The target is a glyoxalase/bleomycin resistance protein/dioxygenase from Pseudomonadota.

Target sequence: MAVQLNHTIVWSSDQTMSARFLAEILGRPAPTRFGHFDVVELDNGVSLDFADAKGSIHPQHYAFLISDADFDAVLSRIRERGLEYWADPMRHRPGEINHNNGGRGVYFPDPDGHFLEVITRPYGSSAAEPVASG

Starting nanobody binder, numbered sequentially rather than by an antibody scheme: QVQLQESGGGLVQAGGSLRLSCAASGTTVSNNAMGWYRQAPGKEREFVAAIILEGELSYADSVKGRFTISRDNAKNTVYLQMNSLKPEDTAVYYCAVLVDDPETGARRFYWGQGTQVTVSS

The two are predicted to dock like this:
């Protein structure tokens, strides 16, 4: 049996708001309350279980692989909400997207400062050798 | 394959009672967390009650003291006893279970088809 991530907790200051934020941005069904969690299901069988933190929240990075068709809708929802977004994790390219790995990608924050990323191609998926300039 | 079938819905006057049943197959109610949810017209589906792991019970604030969730392991069935019903309890009621798909390992909610509860004033 291969090792697979089944679920993880995402700590939040308002779990209902944070779970809804992610679900709406990604175009996922509305979160489902399950016990003490608001659960966002992903297409690969992993869930993110949102819970209210009792203390400080240490930002985490979550990257989501999405289809190229879905990228336009996700970016539109980021822009409609007036969120800052960046092409890079160091926030040097605000208001831009990247074209890494032959696809598209973008970084943006969740309500608690978790640093989210959507990408349309897996890292390292470019088929090209280093491309000669020009 | 996991299947859930709700029953027991109907039309009832305010202040009345109904008992909903959720018969499960392809999974066991004793080994899994099970819950009830409801969806009124024009609203999102909302949590009502759950039996979670180790038998802990959880209820939405709007139904505490009026609704009781229980299970009968021999019948593989979960119940929702609804007392002191109000018009705002009108909705389609669904049962659900969160389990791993036995073929893929994917963590999924499986839902019943729903049973209509209508509370007249």
């Amino acid at each position: 049996m291969a090792v697979q991530l089944n679920h993880t907790i995402v700590w939040s200051s308002d779990q209902t708001m944070s779970a809804r934020f992610l679900a709406e941005i990604l175009g996922r069904p509305a979160p489902t309350r399950f016990g003490h969690f608001d659960v966002v299901e992903l297409d690969n069988g992993v869930s993110l279980d949102f819970a209210d933190a009792k203390g400080s929240i240490h930002p985490q990075h979550y990257a989501f692989l999405i289809s190229d068709a879905d990228f336009d809708a996700v970016l539109s929802r980021i822009r409609e909400r007036g969120l800052e977004y960046w092409a890079d994790p160091m926030r040097h390219r605000p208001g831009e997207i990247n074209h890494n790995n032959g696809g598209r990608g973008v970084y943006f924050p969740d309500p608690d400062g978790h640093f989210l990323e959507v990408i349309t191609r897996p890292y390292g998926s470019s088929a090209a050798e280093p491309v000669a300039s020009g | 394959q996991v299947q859930l079938q709700e029953s027991g819905g109907g039309l009832v006057q305010a202040g009345g009672s109904l008992r909903l049943s959720c018969a499960a197959s392809g999974t066991t109610v004793s080994n899994n967390a099970m819950g009830w949810y409801r969806q009124a017209p024009g609203k999102e589906r909302e949590f009502v009650a759950a039996i979670i792991l180790e038998g802990e019970l959880s209820y939405a604030d709007s139904v505490k003291g009026r609704f009781t969730i229980s299970r009968d392991n021999a019948k593989n069935t979960v119940y929702l006893q609804m007392n002191s019903l109000k018009p705002e309890d009108t909705a389609v009621y669904y049962c659900a279970v969160l389990v791993d798909d036995p073929e893929t390992g994917a963590r999924r909610f499986y839902w019943g088809q729903g049973t209509q509860v209508t509370v007249s004033s």

All structures and binding changes here are computed predictions, not laboratory measurements.

## Round 1

The binder's Asp100 hydrogen-bonds to target Asn6, its Thr104 grazes target Gln4, and its Phe109 rests against target Thr32, Phe34, Val39 and Glu41. How does binding shift, if at all, with Asp100Glu, Thr104Leu and Phe109Leu?

Result: Predicted binding shifts sharply downward. The model cannot place the binder reliably, and the three swaps cannot be judged separately.

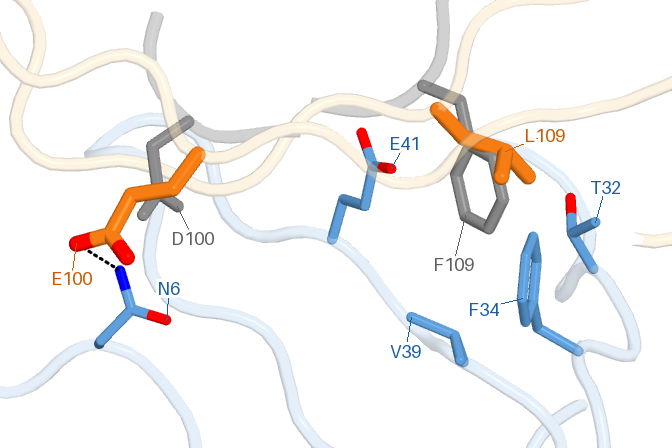
Phe109Leu and Asp100Glu near target Asn6, Thr32, Phe34, Val39 and Glu41, with old side chains gray, new ones orange and target residues blue. Throughout, dashed lines are the polar contacts of just the one model drawn; some don't hold up in repeat predictions, and the text doesn't count them.

## Round 2

Judge Asp100Thr alone, at the CDR3 position that bonds to target Asn6: does binding drop?

Result: No, predicted binding climbs, and this design becomes the incumbent, the best so far. Thr100 keeps the hydrogen bond, and binder Leu98 gains contact with target Val39. A small, neutral, branched side chain may settle the loop better than a charged one.

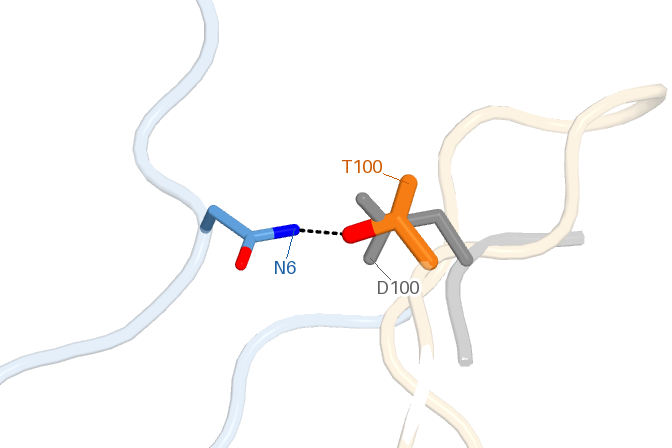
Asp100Thr beside target Asn6.

## Round 3

Binder Arg107 lies against target Asn6 and His7, bonds backbone to backbone with Gly45, hydrogen-bonds to Ser47 and forms a salt bridge with Asp49. Does Arg107Tyr damage binding?

Result: It does; predicted binding suffers badly, and no dependable complex emerges. Tyrosine has no positive charge to offer Asp49, a likely cause.

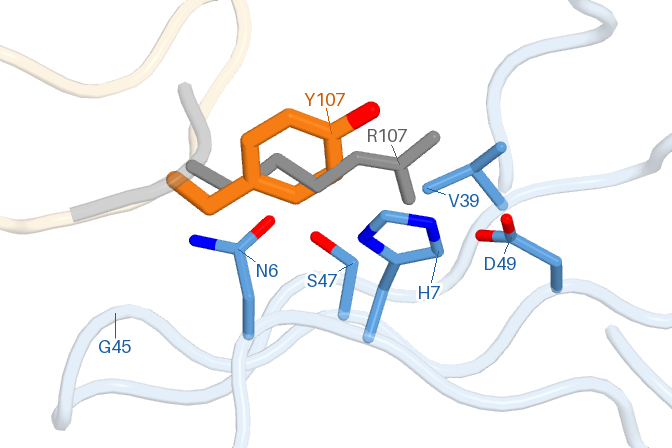
Arg107Tyr among target Asn6, His7, Gly45, Ser47 and Asp49.

## Round 4

Binder Thr100 bonds to target Asn6, while Arg107 reaches from Asn6 to Asp49. Thr100Ser with Arg107Thr: keep or toss?

Result: Toss; predicted binding worsens greatly, and the binder's placement is uncertain. Losing arginine's reach and charge could suffice, so serine's effect is unknown.

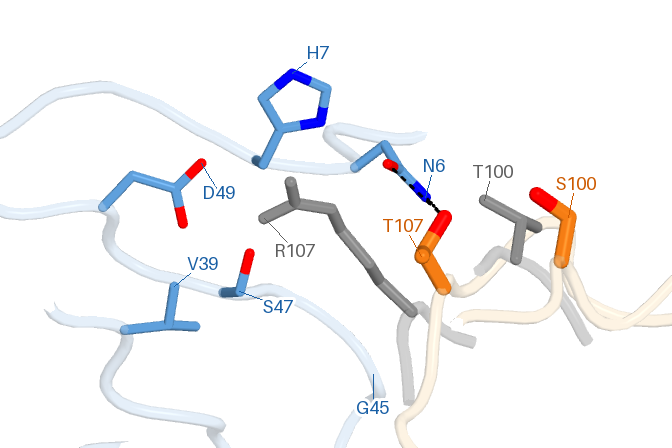
Arg107Thr and Thr100Ser near target Asn6, His7, Ser47 and Asp49.

## Round 5

The binder's Met34, in CDR1, only brushes the target's Phe34. Is Met34Ala likely to be harmful?

Result: No, it is predicted to be neutral, and the incumbent stays. Ala34 has no lasting target contact. Binder Gly105 gains a backbone hydrogen bond to target Asn6, while Leu98 loses target Val39. The methionine probably adds little to the interface.

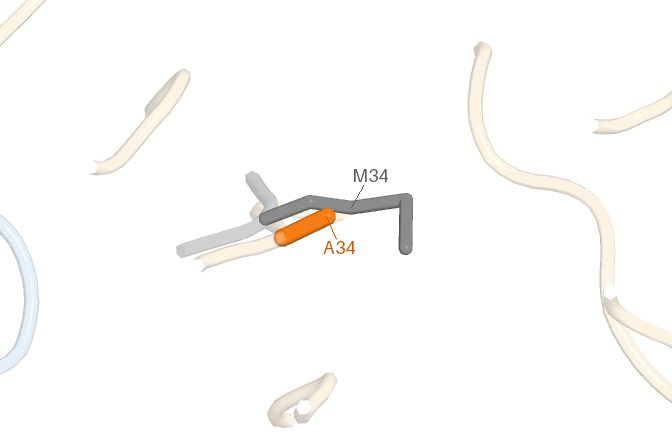
Met34Ala, with no target residue close enough to draw.

## Round 6

Binder Arg108 skims target Glu41, Leu42, Asp43 and Gly45, and Phe109 covers the target patch around Phe34 and Val39. Would Arg108Asn with Phe109His strengthen the grip?

Result: No, the predicted grip weakens severely, leaving no trustworthy arrangement. Polar histidine may suit that greasy patch poorly, or the charge lost near acidic residues may matter.

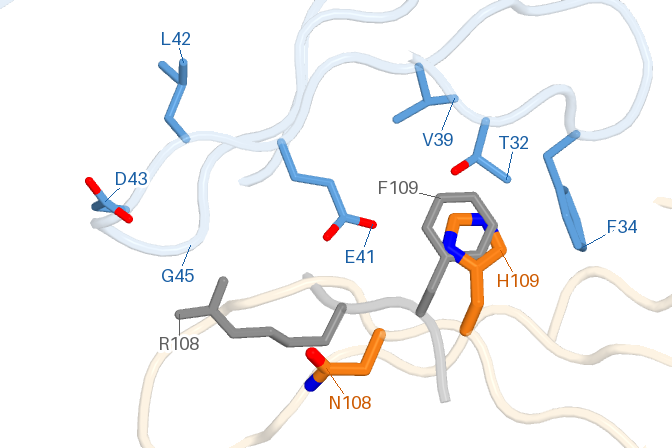
Phe109His and Arg108Asn near target Phe34, Val39, Glu41 and Asp43.

## Round 7

Binder Phe109 contacts target Thr32, Phe34, Val39 and Glu41, and also bonds to Glu41 through its backbone. How does binding shift with Phe109Leu alone?

Result: It shifts far downward in the prediction, with no well-defined complex. Leucine is hydrophobic too, so shape probably matters here. This swap could by itself account for round 1.

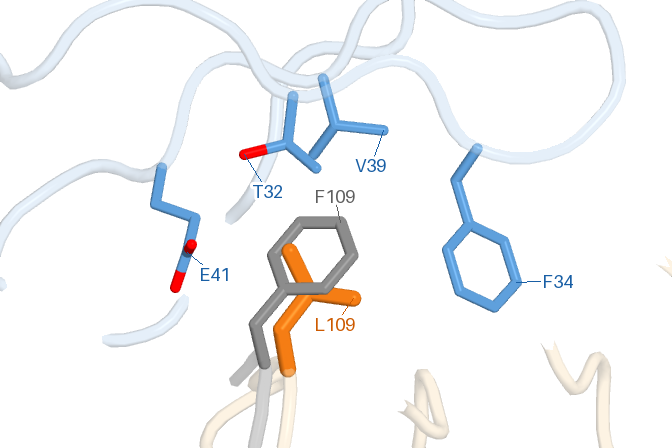
Phe109Leu facing target Thr32, Phe34, Val39 and Glu41.

## Round 8

Binder Ala106 lightly touches target Gly45, and Phe109 occupies the same patch as before. Does binding drop with Ala106Asp and Phe109Ile?

Result: No, predicted binding holds steady, and the incumbent remains. Ile109 preserves phenylalanine's contacts, Asp106 presses against Gly45, and binder Gly105 gains a backbone bond to target Asn6. An aromatic ring is thus not essential. Isoleucine's branching next to the backbone may fit better than leucine's shape, though Asp106 could be compensating.

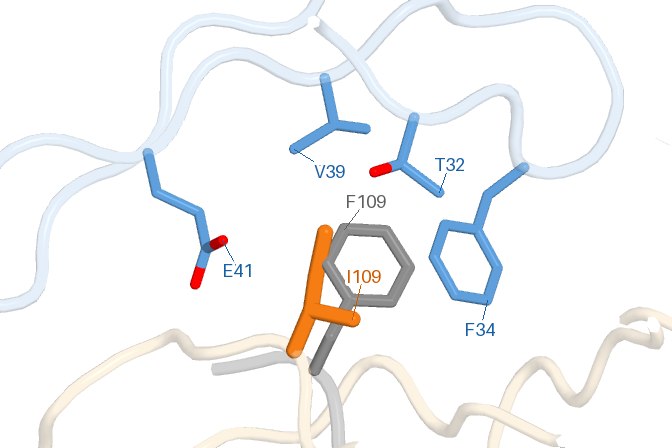
Phe109Ile facing target Thr32, Phe34, Val39 and Glu41.

## Round 9

Binder Thr100 supplies a hydrogen bond to target Asn6. Does Thr100Phe damage binding?

Result: It does; predicted binding suffers heavily, and the docking becomes unreliable. Phenylalanine's side chain cannot make that bond and may crowd the loop.

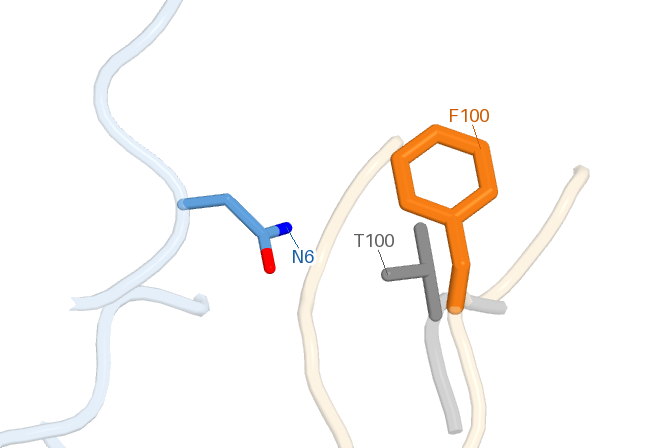
Thr100Phe beside target Asn6.

## Round 10

Binder Ile52 sits against target Gly35 and His36, Ser58 grazes Gly35, and Val97 grazes target Phe34. Ile52Tyr, Ser58Ala and Val97Leu: keep or toss?

Result: Toss; predicted binding worsens. Tyr52 stays against Gly35 and bonds to its backbone but loses His36. Ala58 and Leu97 make no steady contact, and binder Leu98 loses target Val39. The new bond apparently cannot offset the combined changes.

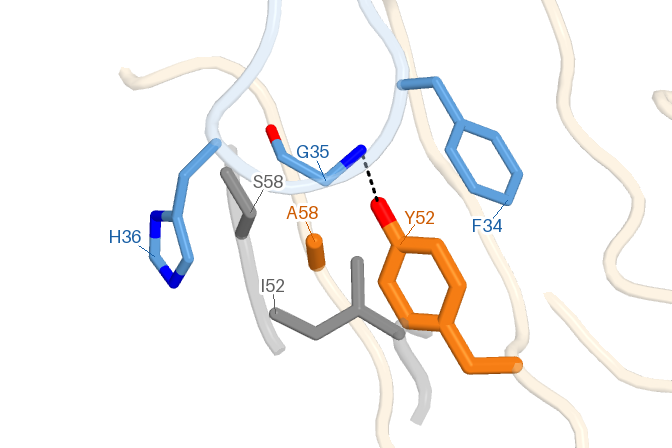
Ile52Tyr and Ser58Ala near target Phe34, Gly35 and His36.

## Round 11

Binder Leu98 nestles against target Phe34 and Val39, while Arg108 skirts target Glu41 and Asp43. Are Leu98Val and Arg108Asp likely to be harmful?

Result: Yes, they are predicted to be very harmful, and no convincing complex forms. Valine may be too short, and aspartate may repel the target's acids; either could be responsible.

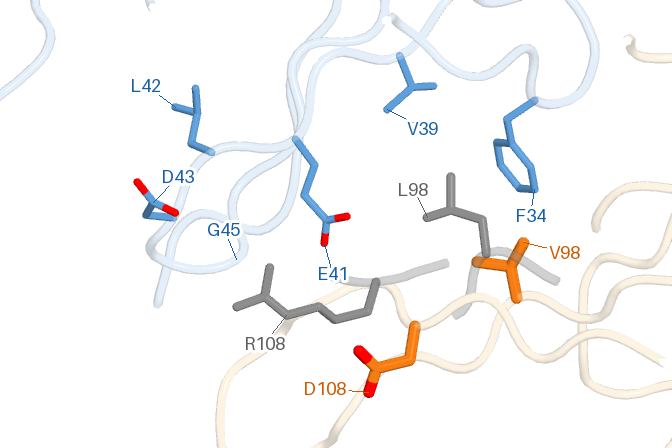
Arg108Asp and Leu98Val near target Phe34, Val39, Glu41 and Asp43.

## Round 12

Binder Ala33 leans on target Phe34, and Ile52 on target Gly35 and His36. Would Ala33Gly with Ile52Leu strengthen the grip?

Result: Yes, predicted binding strengthens, and both swaps join the incumbent. Gly33 only brushes Phe34, Leu52 keeps Gly35 but not His36, and binder Gly105 gains a backbone bond to target Asn6. That bond also appeared in neutral rounds, so the contacts do not explain the gain.

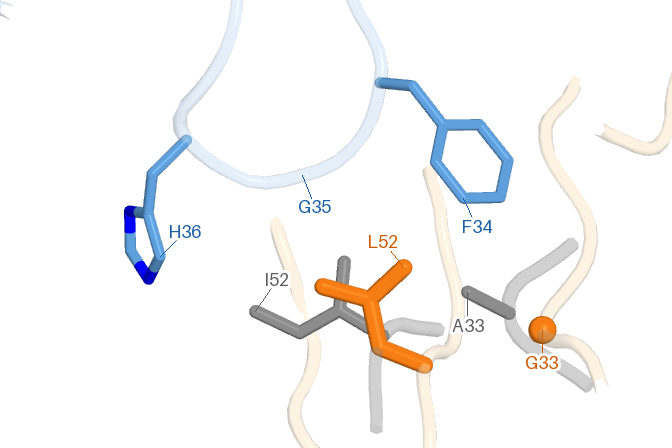
Ile52Leu and Ala33Gly near target Phe34, Gly35 and His36.

## Round 13

Binder Gly33 now makes only slight contact with target Phe34. How does binding shift with Gly33Pro?

Result: Predicted binding shifts downward. Pro33 meets Phe34 more fully, but binder Leu98 loses target Val39. Proline's rigid ring may distort CDR1 or displace its neighbors.

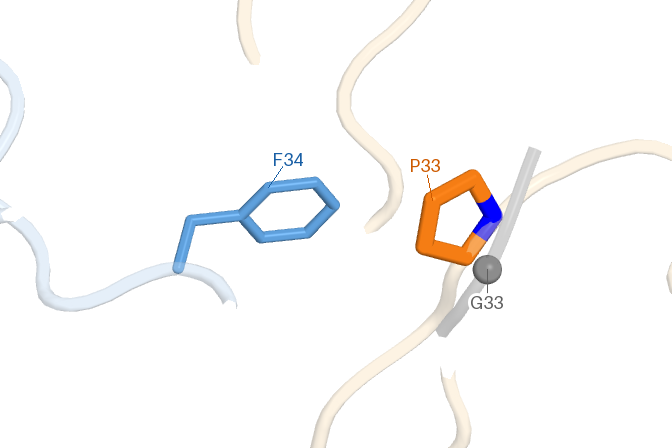
Gly33Pro beside target Phe34.

## Round 14

Binder Leu98 contacts target Phe34 and Val39, and Arg107 holds its network around target Ser47 and Asp49. Does binding drop with Leu98Ile and Arg107Tyr?

Result: Yes, predicted binding drops steeply. Ile98 keeps only Phe34. Tyr107 lies against Asn6, His7 and Ser47, with backbone bonds to Gly45 and Ser47, but the Asp49 salt bridge is gone. Alongside round 3, this suggests that filling the space cannot replace the charge.

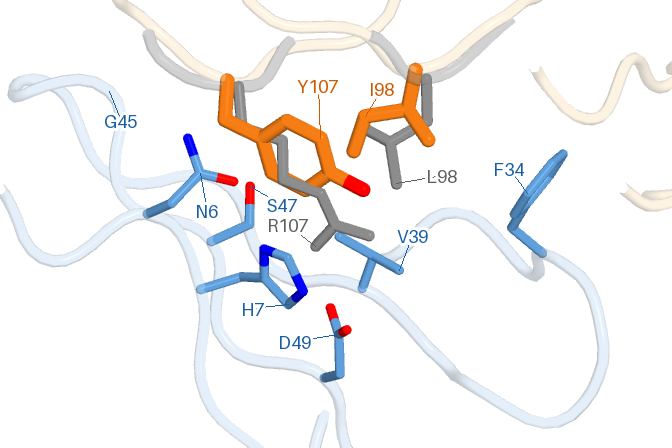
Arg107Tyr and Leu98Ile near target Asn6, Phe34, Val39, Ser47 and Asp49.

## Round 15

In the binder's CDR1, Asn31 has no steady target contact, while Asn32 and Met34 graze target Phe34. Do Asn31Ile, Asn32Glu and Met34Ala damage binding?

Result: They don't; predicted binding improves, and all three enter the incumbent. Their own contacts stay marginal or absent. Binder Thr104 gains a backbone bond to target Gln4, while Leu98 loses target Val39 and Gly105 loses its bond to Asn6. The benefit may be indirect, through loop shape, and no single swap can claim it.

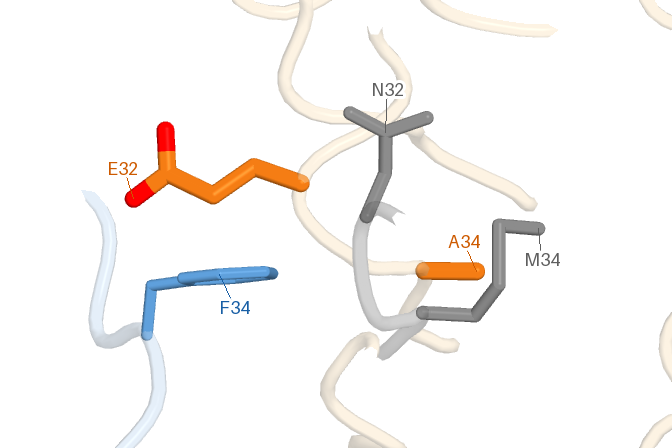
Met34Ala and Asn32Glu near target Phe34.

## Round 16

Binder Ser58 skims target Gly35, Ala106 skims target Gly45, and Phe109 spans target Thr32, Phe34, Val39 and Glu41. Ser58Pro, Ala106Gly and Phe109Leu: keep or toss?

Result: Toss; predicted binding worsens greatly. Pro58 and Gly106 remain peripheral. Leu109 keeps Thr32, Phe34 and the backbone bond, but no longer rests against Val39 or Glu41. Incomplete coverage of the patch is a plausible cause, consistent with round 7.

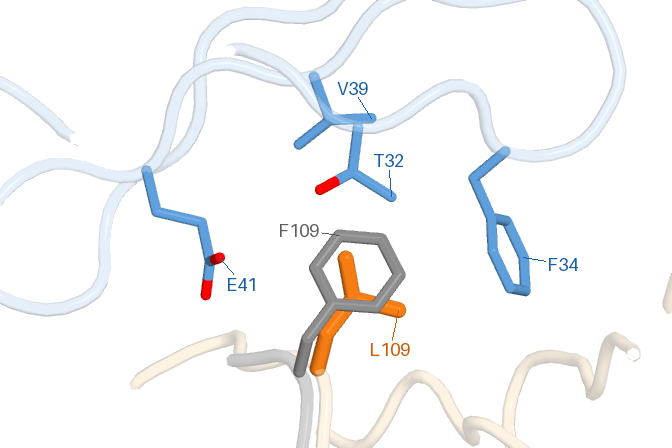
Phe109Leu facing target Thr32, Phe34, Val39 and Glu41.

## Round 17

Binder Gly105 brushes target Gln4, Asn6 and Gly45, Ala106 brushes Gly45, and Arg108 now bonds to the backbone of target Asp43. Are Gly105Tyr, Ala106Ser and Arg108Asn likely to be harmful?

Result: Yes, they are predicted to be harmful, so the incumbent stands. Tyr105 lies against target Met1 and Gln4, Ser106 meets Gly45, and Asn108 bonds to Glu41 instead of Asp43. Binder Thr104 loses its bond to Gln4. Replacing glycine may reshape the loop, or arginine's charge may be missed.

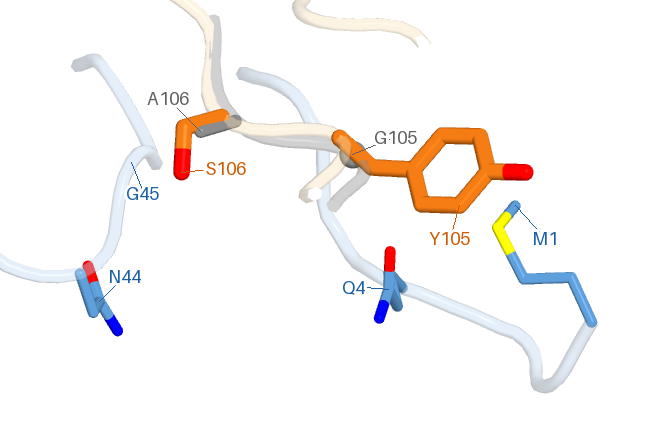
Gly105Tyr and Ala106Ser near target Met1, Gln4, Asn44 and Gly45.

## What this target wants

The best design comes from round 15 and carries Asn31Ile, Asn32Glu, Ala33Gly, Met34Ala, Ile52Leu and Asp100Thr. It is predicted to bind far better than the start, with a confidently modelled interface.

Final sequence: QVQLQESGGGLVQAGGSLRLSCAASGTTVSIEGAGWYRQAPGKEREFVAAILLEGELSYADSVKGRFTISRDNAKNTVYLQMNSLKPEDTAVYYCAVLVTDPETGARRFYWGQGTQVTVSS

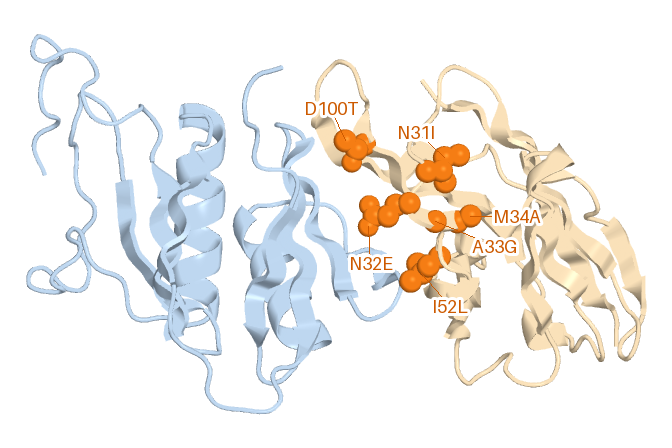
The final complex, target pale blue and binder pale orange, with side chains that differ from the start as orange spheres.

The predictions favor three features in the binder's CDR3. Position 107 wants arginine, long and positive, to reach target Ser47 and Asp49. Position 109 wants a hydrophobic side chain covering target Thr32, Phe34, Val39 and Glu41: phenylalanine, or perhaps isoleucine, tested only alongside Asp106. Position 100 wants a small hydrogen-bonding partner for target Asn6, with threonine preferred. Leu98 and Arg108 also look worth retaining, though neither was changed alone.

Outside CDR3, the predictions favor the combination of Gly33, Leu52 and the revised CDR1. Untested binder residues complete the modelled interface: aromatic Tyr37, Phe47 and Trp111 meet target Thr32 and Arg33, while acidic Glu44 and Glu56 pair with target Arg20 and His36, respectively.

The predictions argue against removing the charge at binder position 107, and against leucine at 109, phenylalanine at 100 and proline at 33. Extra contacts count for little when these preferences are ignored.